A tyrosine, with an arginine one helical turn away, stands out on the helical face of Shewanella flagellar protein FliT, where leucines mingle with polar side chains. The binder was a 63-residue helical miniprotein.

Target: MSESINAHAELQLVNKLVHETLSHLDTVVGNLDESEELASILQELINRRQELLLQWLPDTTQDDVTLLTEQQKLSLTFEQCVANVRQQYANELALRKSNTSKVNLYKTLDANR

Starting binder: MVEEKLEKFDKKVKSLEKEIEEASKNPKDKEEKLLALELKFVYASNLISILVNSIEEIKKEKK

Modelled complex:
């Protein structure tokens, strides 16, 4: 049994699942229940990805620089995807806060009549 | 250290996740759900950024 081979295979699977989960999140912004499920899955996958990479990093050698560069580029891609999804949810949150503030202001003005 | 920063962030997000799960059992406030989701994405973004920097430092050592 080779733990190193299993760790690389798991990393490739986790990378694929992160990408798929981010793509799903991009399509479900209006469905908060589905979004929460996918966001929790994403968090677990990113935690696992970071664990796998951080366990590997101390053991890397000069021969690994190409693989490290590939993972760094992939990480930058994931970061951009997360930023895009986050912006969509931040926009939805800002819209709901604006509507809530208008209702609360109206209630305050009504009470002071 | 990277490991300490990741552990600190992970603890913050797990605590917030617990609060969100409890609120979601009786979801009276979509705004709290949206905030919780945004915080999960902030956590993910910060964690990835730290990893990108860690990889860069390791690459410099391997040159």
């Amino acid at each position: 049994m080779s733990e190193s081979i299993n760790a690389h295979a798991e990393l490739q699977l986790v990378n694929k699942l992160v990408h798929e989960t981010l793509s799903h999140l991009d399509t479900v912004v209006g469905n908060l229940d589905e979004s929460e499920e996918l966001a929790s899955i994403l968090q677990e996958l990113i935690n696992r990805r970071q664990e796998l990479l951080l366990q590997w990093l101390p053991d890397t050698t000069q021969d690994d620089v190409t693989l490290l560069t590939e993972q760094q580029k992939l990480s930058l891609t994931f970061e951009q995807c997360v930023a895009n999804v986050r912006q969509q949810y931040a926009n939805e949150l800002a819209l709901r806060k604006s509507n809530t503030s208008k209702v609360n202001l109206y209630k305050t003005l009504d009470a002071n009549r | 250290m990277v490991e300490e920063k990741l552990e600190k962030f992970d603890k913050k997000v797990k605590s917030l996740e617990k609060e969100i799960e409890e609120a979601s059992k009786n979801p009276k406030d979509k705004e709290e759900k949206l905030l919780a989701l945004e915080l999960k994405f902030v956590y993910a973004s910060n964690l990835i950024s730290i990893l990108v920097n860690s990889i860069e430092e390791i690459k410099k050592e391997k040159k």

Every structure and every mutation's effect here was computed, not measured. Each variant was made from the template, meaning the best design so far, and compared with it. Target residues are marked FliT, and the rest are the binder's.

L35I+F41Y+I48W was made on the starting design, which had no reliable placement and so no contacts to go by. It was predicted to destabilize the complex. The variant had no reliable placement either, leaving the cause unclear.

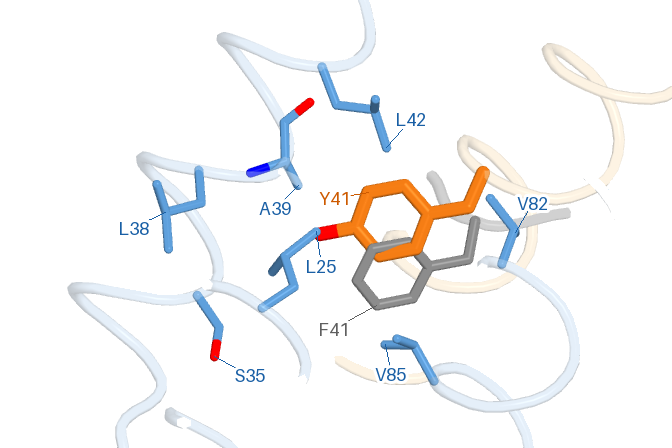
F41Y near FliT L25, A39, L42 and V82, with the old side chain gray, the new one orange and the target blue. Dashes in these pictures mark polar contacts in a single prediction; the description keeps to bonds found in a majority of the models.

E56K reversed a charge on the same unplaced template. It came out as affinity-lowering in the prediction. Again, no dependable contacts emerged to explain why.

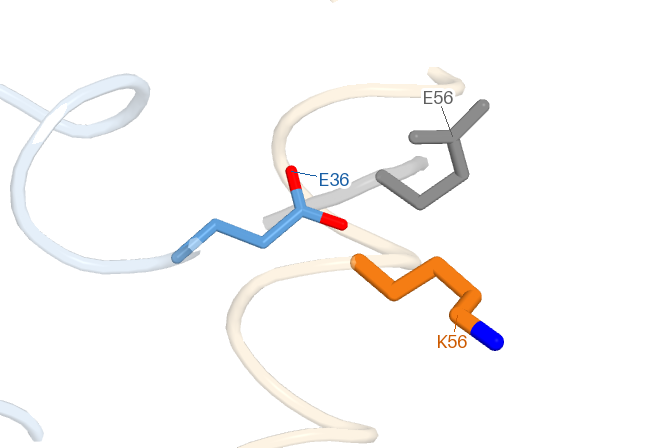
E56K and FliT E36, with the old binder overlaid on the new pose.

S45I replaced a small polar residue with no established partners. It was predicted to improve binding and became the template. The binder now settled into place, with I45 against FliT E79, V82, A83 and R86. A branched hydrocarbon probably covered that valine and alanine better than serine could.

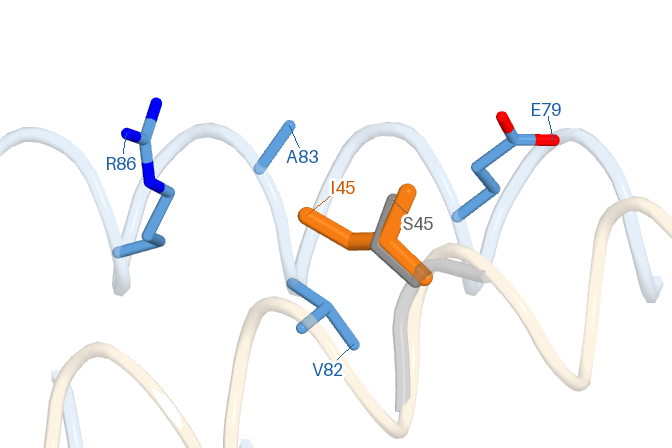
S45I with FliT E79, V82, A83 and R86.

E3F+E31V removed two glutamates: E3 had no consistent partner, while E31 grazed FliT L93, R96, K97 and T100. The modelled complex was greatly destabilized. The binder lost its defined placement. Valine may suit that largely polar patch poorly, but E3F could also have been responsible.

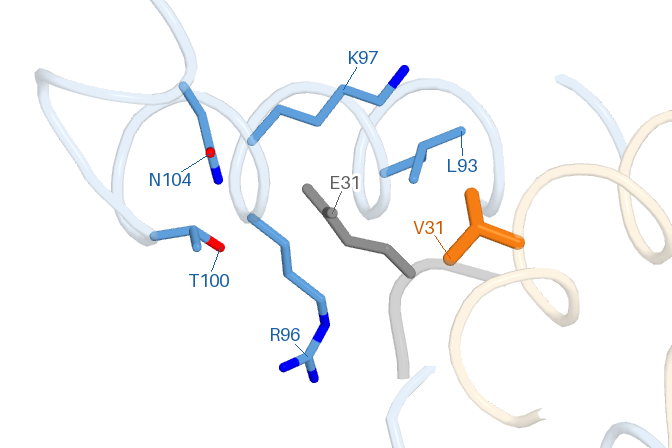
E31V overlaid on the earlier pose, near FliT L93, R96, K97 and T100.

D10W enlarged a residue that only brushed FliT L54. The prediction classed it as affinity-preserving, and the template stayed. W10 lay against FliT Q50, while K40 lost its hydrogen bond to FliT Q43, perhaps an even trade.

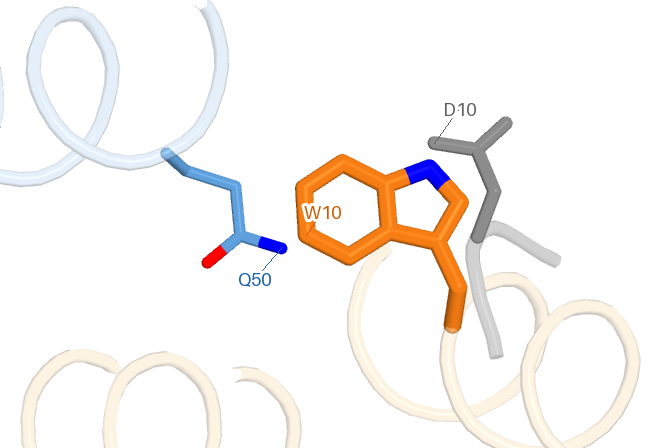
D10W and FliT Q50, with the old binder overlaid on the new pose.

L35M+I45W changed the leucine on FliT L93 and the isoleucine on FliT E79, V82, A83 and R86. It was computed to weaken binding. No clear pose survived. Tryptophan may have been too bulky there, though L35M was not tested separately.

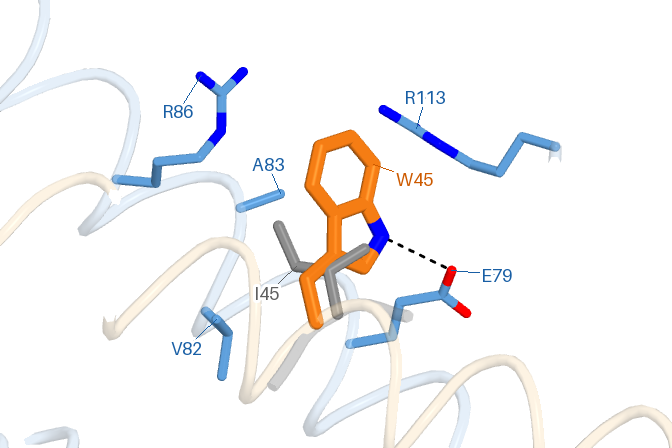
I45W with FliT E79, V82, A83 and R86.

E31N neutralized the glutamate skimming FliT L93, R96, K97 and T100. It left the predicted complex about as stable and was not kept. N31 rested on FliT L93 and R96, while K33 lost a salt bridge to FliT D33. The negative charge at 31 seemed dispensable.

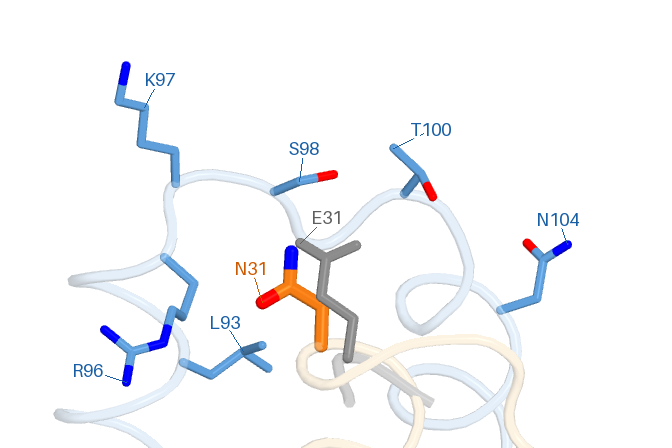
E31N near FliT L93, R96, K97 and T100.

L34I+L47Q changed one leucine touching FliT L32, E92, L93 and R96, and another touching FliT I46 and Q50. The pair was predicted to be strongly affinity-enhancing and became the template. I34 kept its neighbors and added FliT Y89. Q47 still leaned on FliT I46 and hydrogen-bonded to FliT Q43 and N47, replacing bonds from K40 and Y43. An amide plausibly suited those amide partners, but either mutation could have driven the gain.

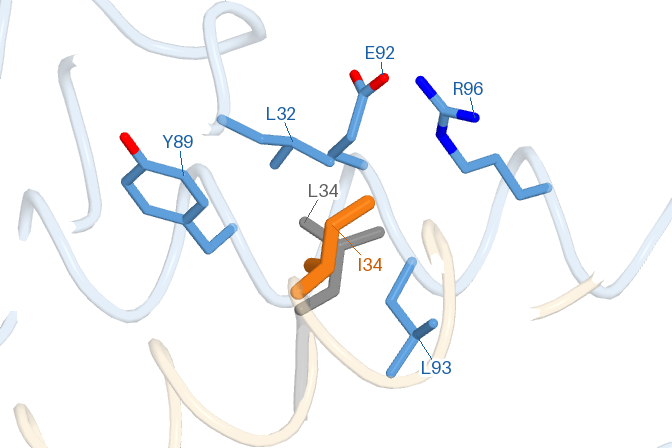
L34I with FliT L32, Y89, E92, L93 and R96.

S49Q+K62M altered a serine just reaching FliT E79 and a lysine lying along the FliT T60–T61 loop, bonded to the T60 backbone. Predicted binding weakened. Q49 gained a hydrogen bond to FliT E79, but position 62 lost its bonds to FliT T60 and Q62, and Q47 lost FliT Q43. Methionine cannot replace lysine's amino group as a donor, which may have mattered more.

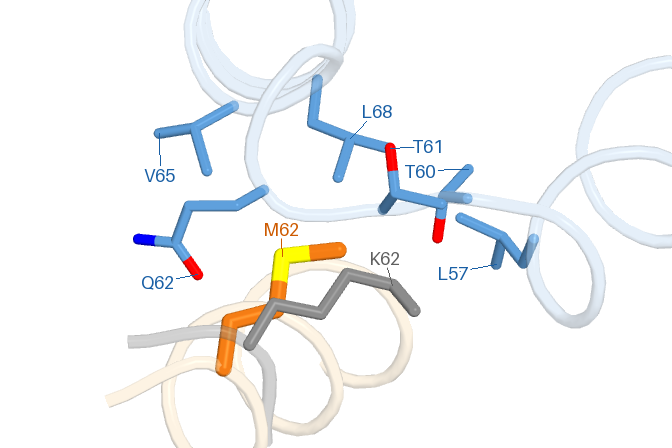
K62M with FliT T60, T61, Q62, V65 and L68.

V2I+E56P changed a valine without a regular partner and a glutamate hydrogen-bonded to FliT Q72. It severely destabilized the computed complex. The pose became uncertain. Proline was the likelier cause, since it lacks the backbone NH that a helix needs.

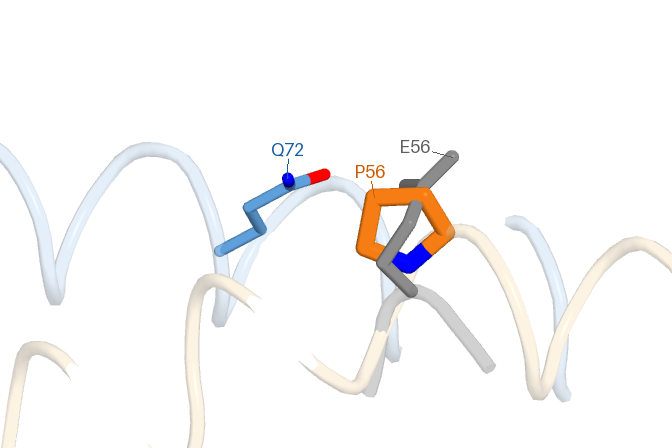
E56P with FliT Q72.

Y43T removed a ring resting on FliT Q43. The variant was predicted to lower affinity. T43 hardly reached that glutamine, and Q47 lost its bond to it, although K33 regained its salt bridge. The ring may have held FliT Q43 in position.

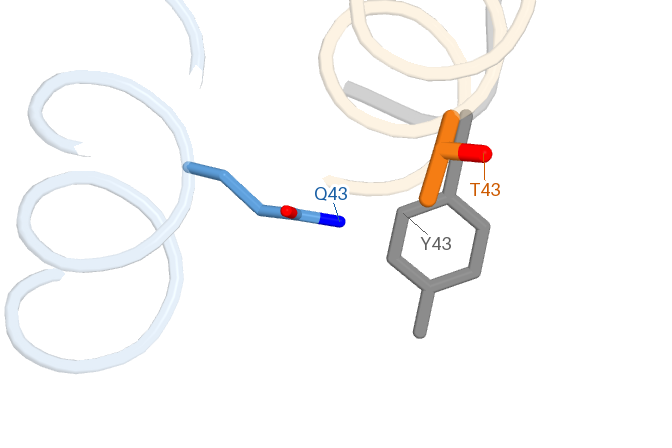
Y43T with FliT Q43.

L35F enlarged the leucine touching FliT L93 and Y106. Binding was expected to weaken. F35 only grazed FliT L93, and the bond from Q47 to FliT Q43 vanished. The flat ring apparently fitted less well despite its size.

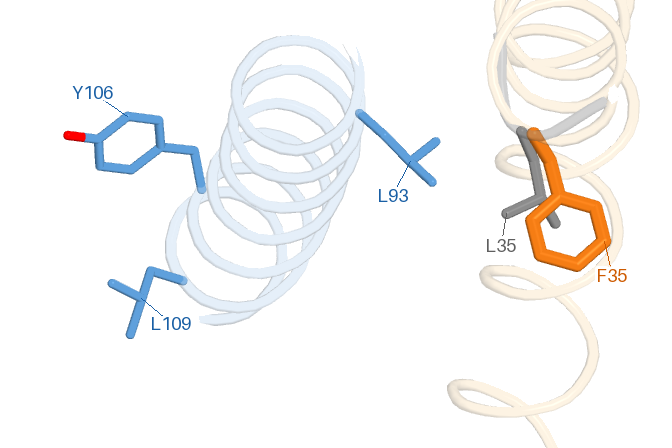
L35F near FliT L93, Y106 and L109.

V2S+L51T changed the unpartnered V2 and the leucine against FliT L53 and L54. The modelled complex was about equally stable, and the template stayed. The pose shifted, T51 made only glancing contacts, and Q47 lost FliT Q43 and I46. The contacts did not explain why this cost so little.

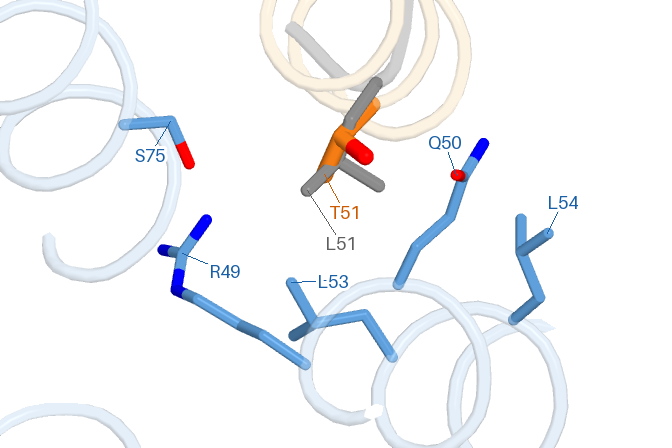
L51T near FliT R49, Q50, L53, L54 and S75.

A44I+V52I enlarged an alanine barely reaching FliT I46 and V82, and a valine on FliT Q72, S75 and L76. It was computed to enhance affinity and became the template. I44 nestled against FliT L42, Q43, I46 and V82, while I52 kept the valine's partners. Filling the hydrophobic gap at 44 was the likelier source, though it was not isolated.

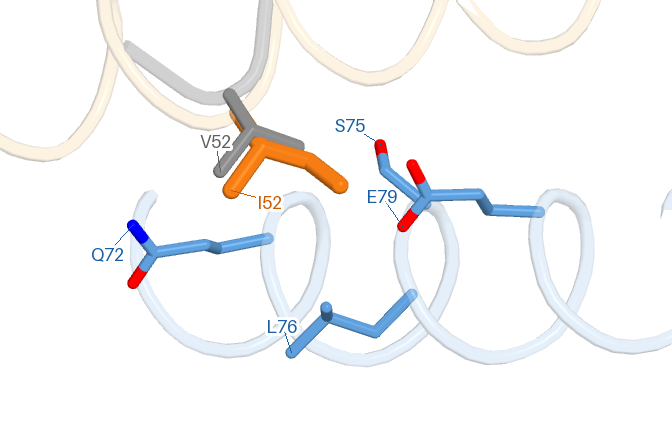
V52I with FliT Q72, S75, L76 and E79.

V42P replaced the valine against FliT R86. It sharply weakened predicted binding. The binder took a different pose, with P42 making no lasting contact, probably because proline disturbed the helix.

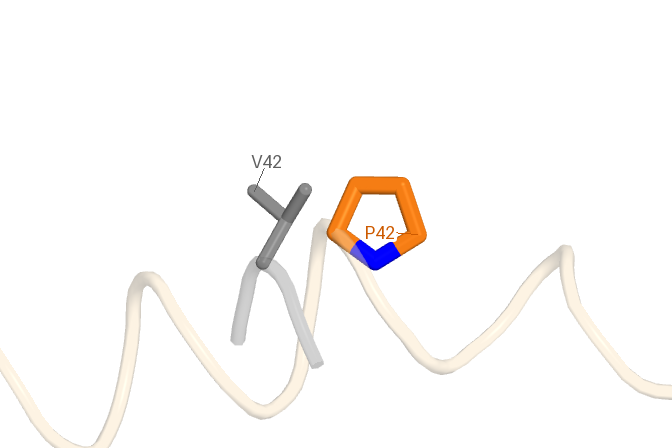
V42P, with the old binder overlaid on the new pose and no target residue close enough to draw.

K28N+Q47S+K59F changed the unpartnered K28, the glutamine bonded to FliT Q43 and N47, and a lysine that touched FliT L68 and bonded to FliT T69 and Q72. It was predicted to destabilize the complex. S47 bonded to FliT Q50 instead, and F59 lay on FliT L68 and T69, while I55 lost FliT L68 and E56 lost FliT Q72. Serine was perhaps too short, or the ring crowded its neighbors.

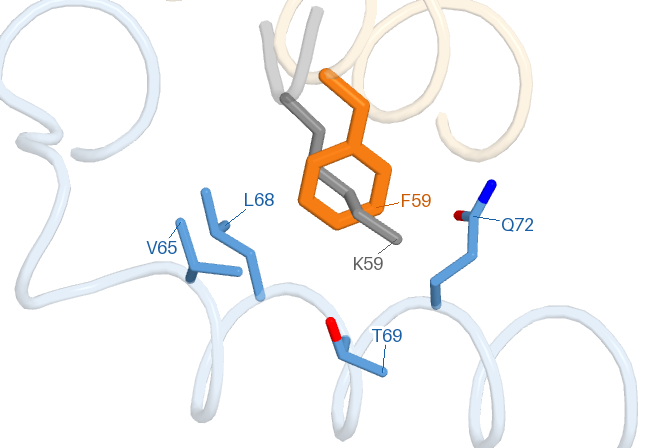
K59F with FliT V65, L68, T69 and Q72.

I45Y+Q47H changed the isoleucine on FliT E79, V82 and A83, along with that same glutamine. The prediction marked it as affinity-lowering. Y45 lost FliT V82, and H47 kept FliT N47 but lost FliT Q43 and I46. Either ring may have fitted poorly.

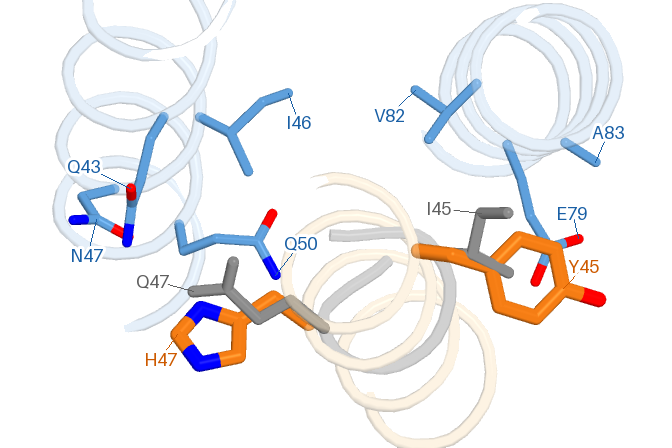
Q47H and I45Y with FliT Q43, I46, N47, Q50, E79, V82 and A83.

E32F replaced a glutamate with no stable target contact. Modelled binding weakened. F32 found no partner either, yet the pose changed, for reasons the contacts did not reveal.

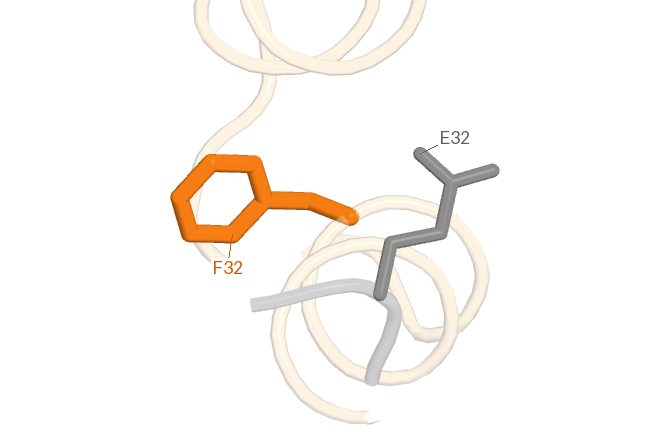
E32F, with the old binder overlaid on the new pose and no target residue close enough to draw.

I44F+I58A+K59L changed the isoleucine among FliT L42, Q43, I46 and V82, the isoleucine on FliT L57, and the lysine by FliT L68, T69 and Q72. It was predicted to stabilize the complex and became the template. F44 kept the same neighbors, A58 scarcely reached FliT L57, and L59 traded hydrogen bonds for packing on FliT V65 and L68. K62 also gained contacts with FliT T60 and L68. Fuller hydrophobic packing at 44 or 59 may have helped, but no mutation could be credited alone.

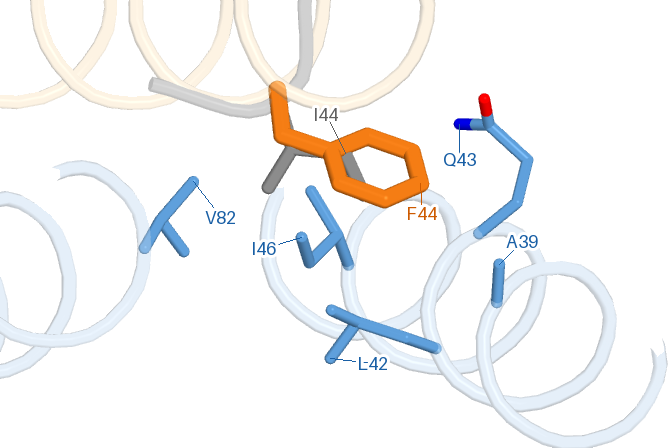
I44F with FliT A39, L42, Q43, I46 and V82.

That design was the best overall, with a confident pose and far better predicted binding than the start. It carried L34I+A44F+S45I+L47Q+V52I+I58A+K59L.

Final binder: MVEEKLEKFDKKVKSLEKEIEEASKNPKDKEEKILALELKFVYFINQISILINSIEEALKEKK

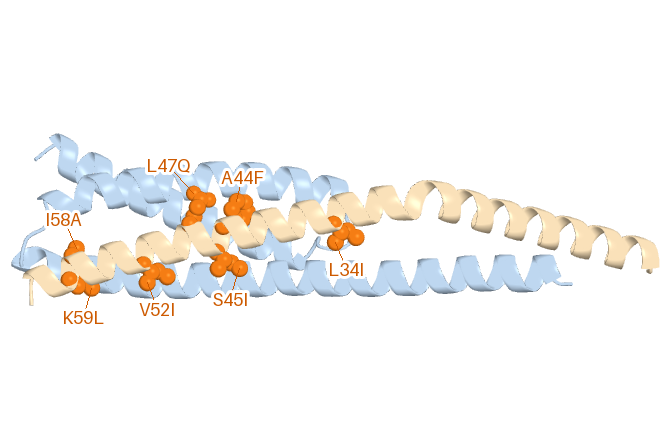
The final complex, with FliT pale blue, the binder pale orange and the changed side chains as orange spheres.

The predictions favored a long hydrophobic stripe on an intact helix. At its center, F41 reached from FliT L25 to Y89, a large hydrophobe at 44 met FliT L42 and I46, and isoleucine at 45 covered FliT V82 and A83. Only the last of these was supported by a single mutation. Aliphatic residues extended the stripe, at 34 and 35 by FliT L93, and at 48, 52, 55 and 59 from FliT F78 to V65.

Along the edges, the favored design had glutamine at 47 for FliT Q43 and N47, tyrosine at 43 against FliT Q43, E38 salt-bridged to FliT R86, and lysine at 62 for the FliT T60 loop. Positions 10, 31 and 51 tolerated the occasional change. The predictions argued against proline in the helix and against aromatics at 32, 35 and probably 45.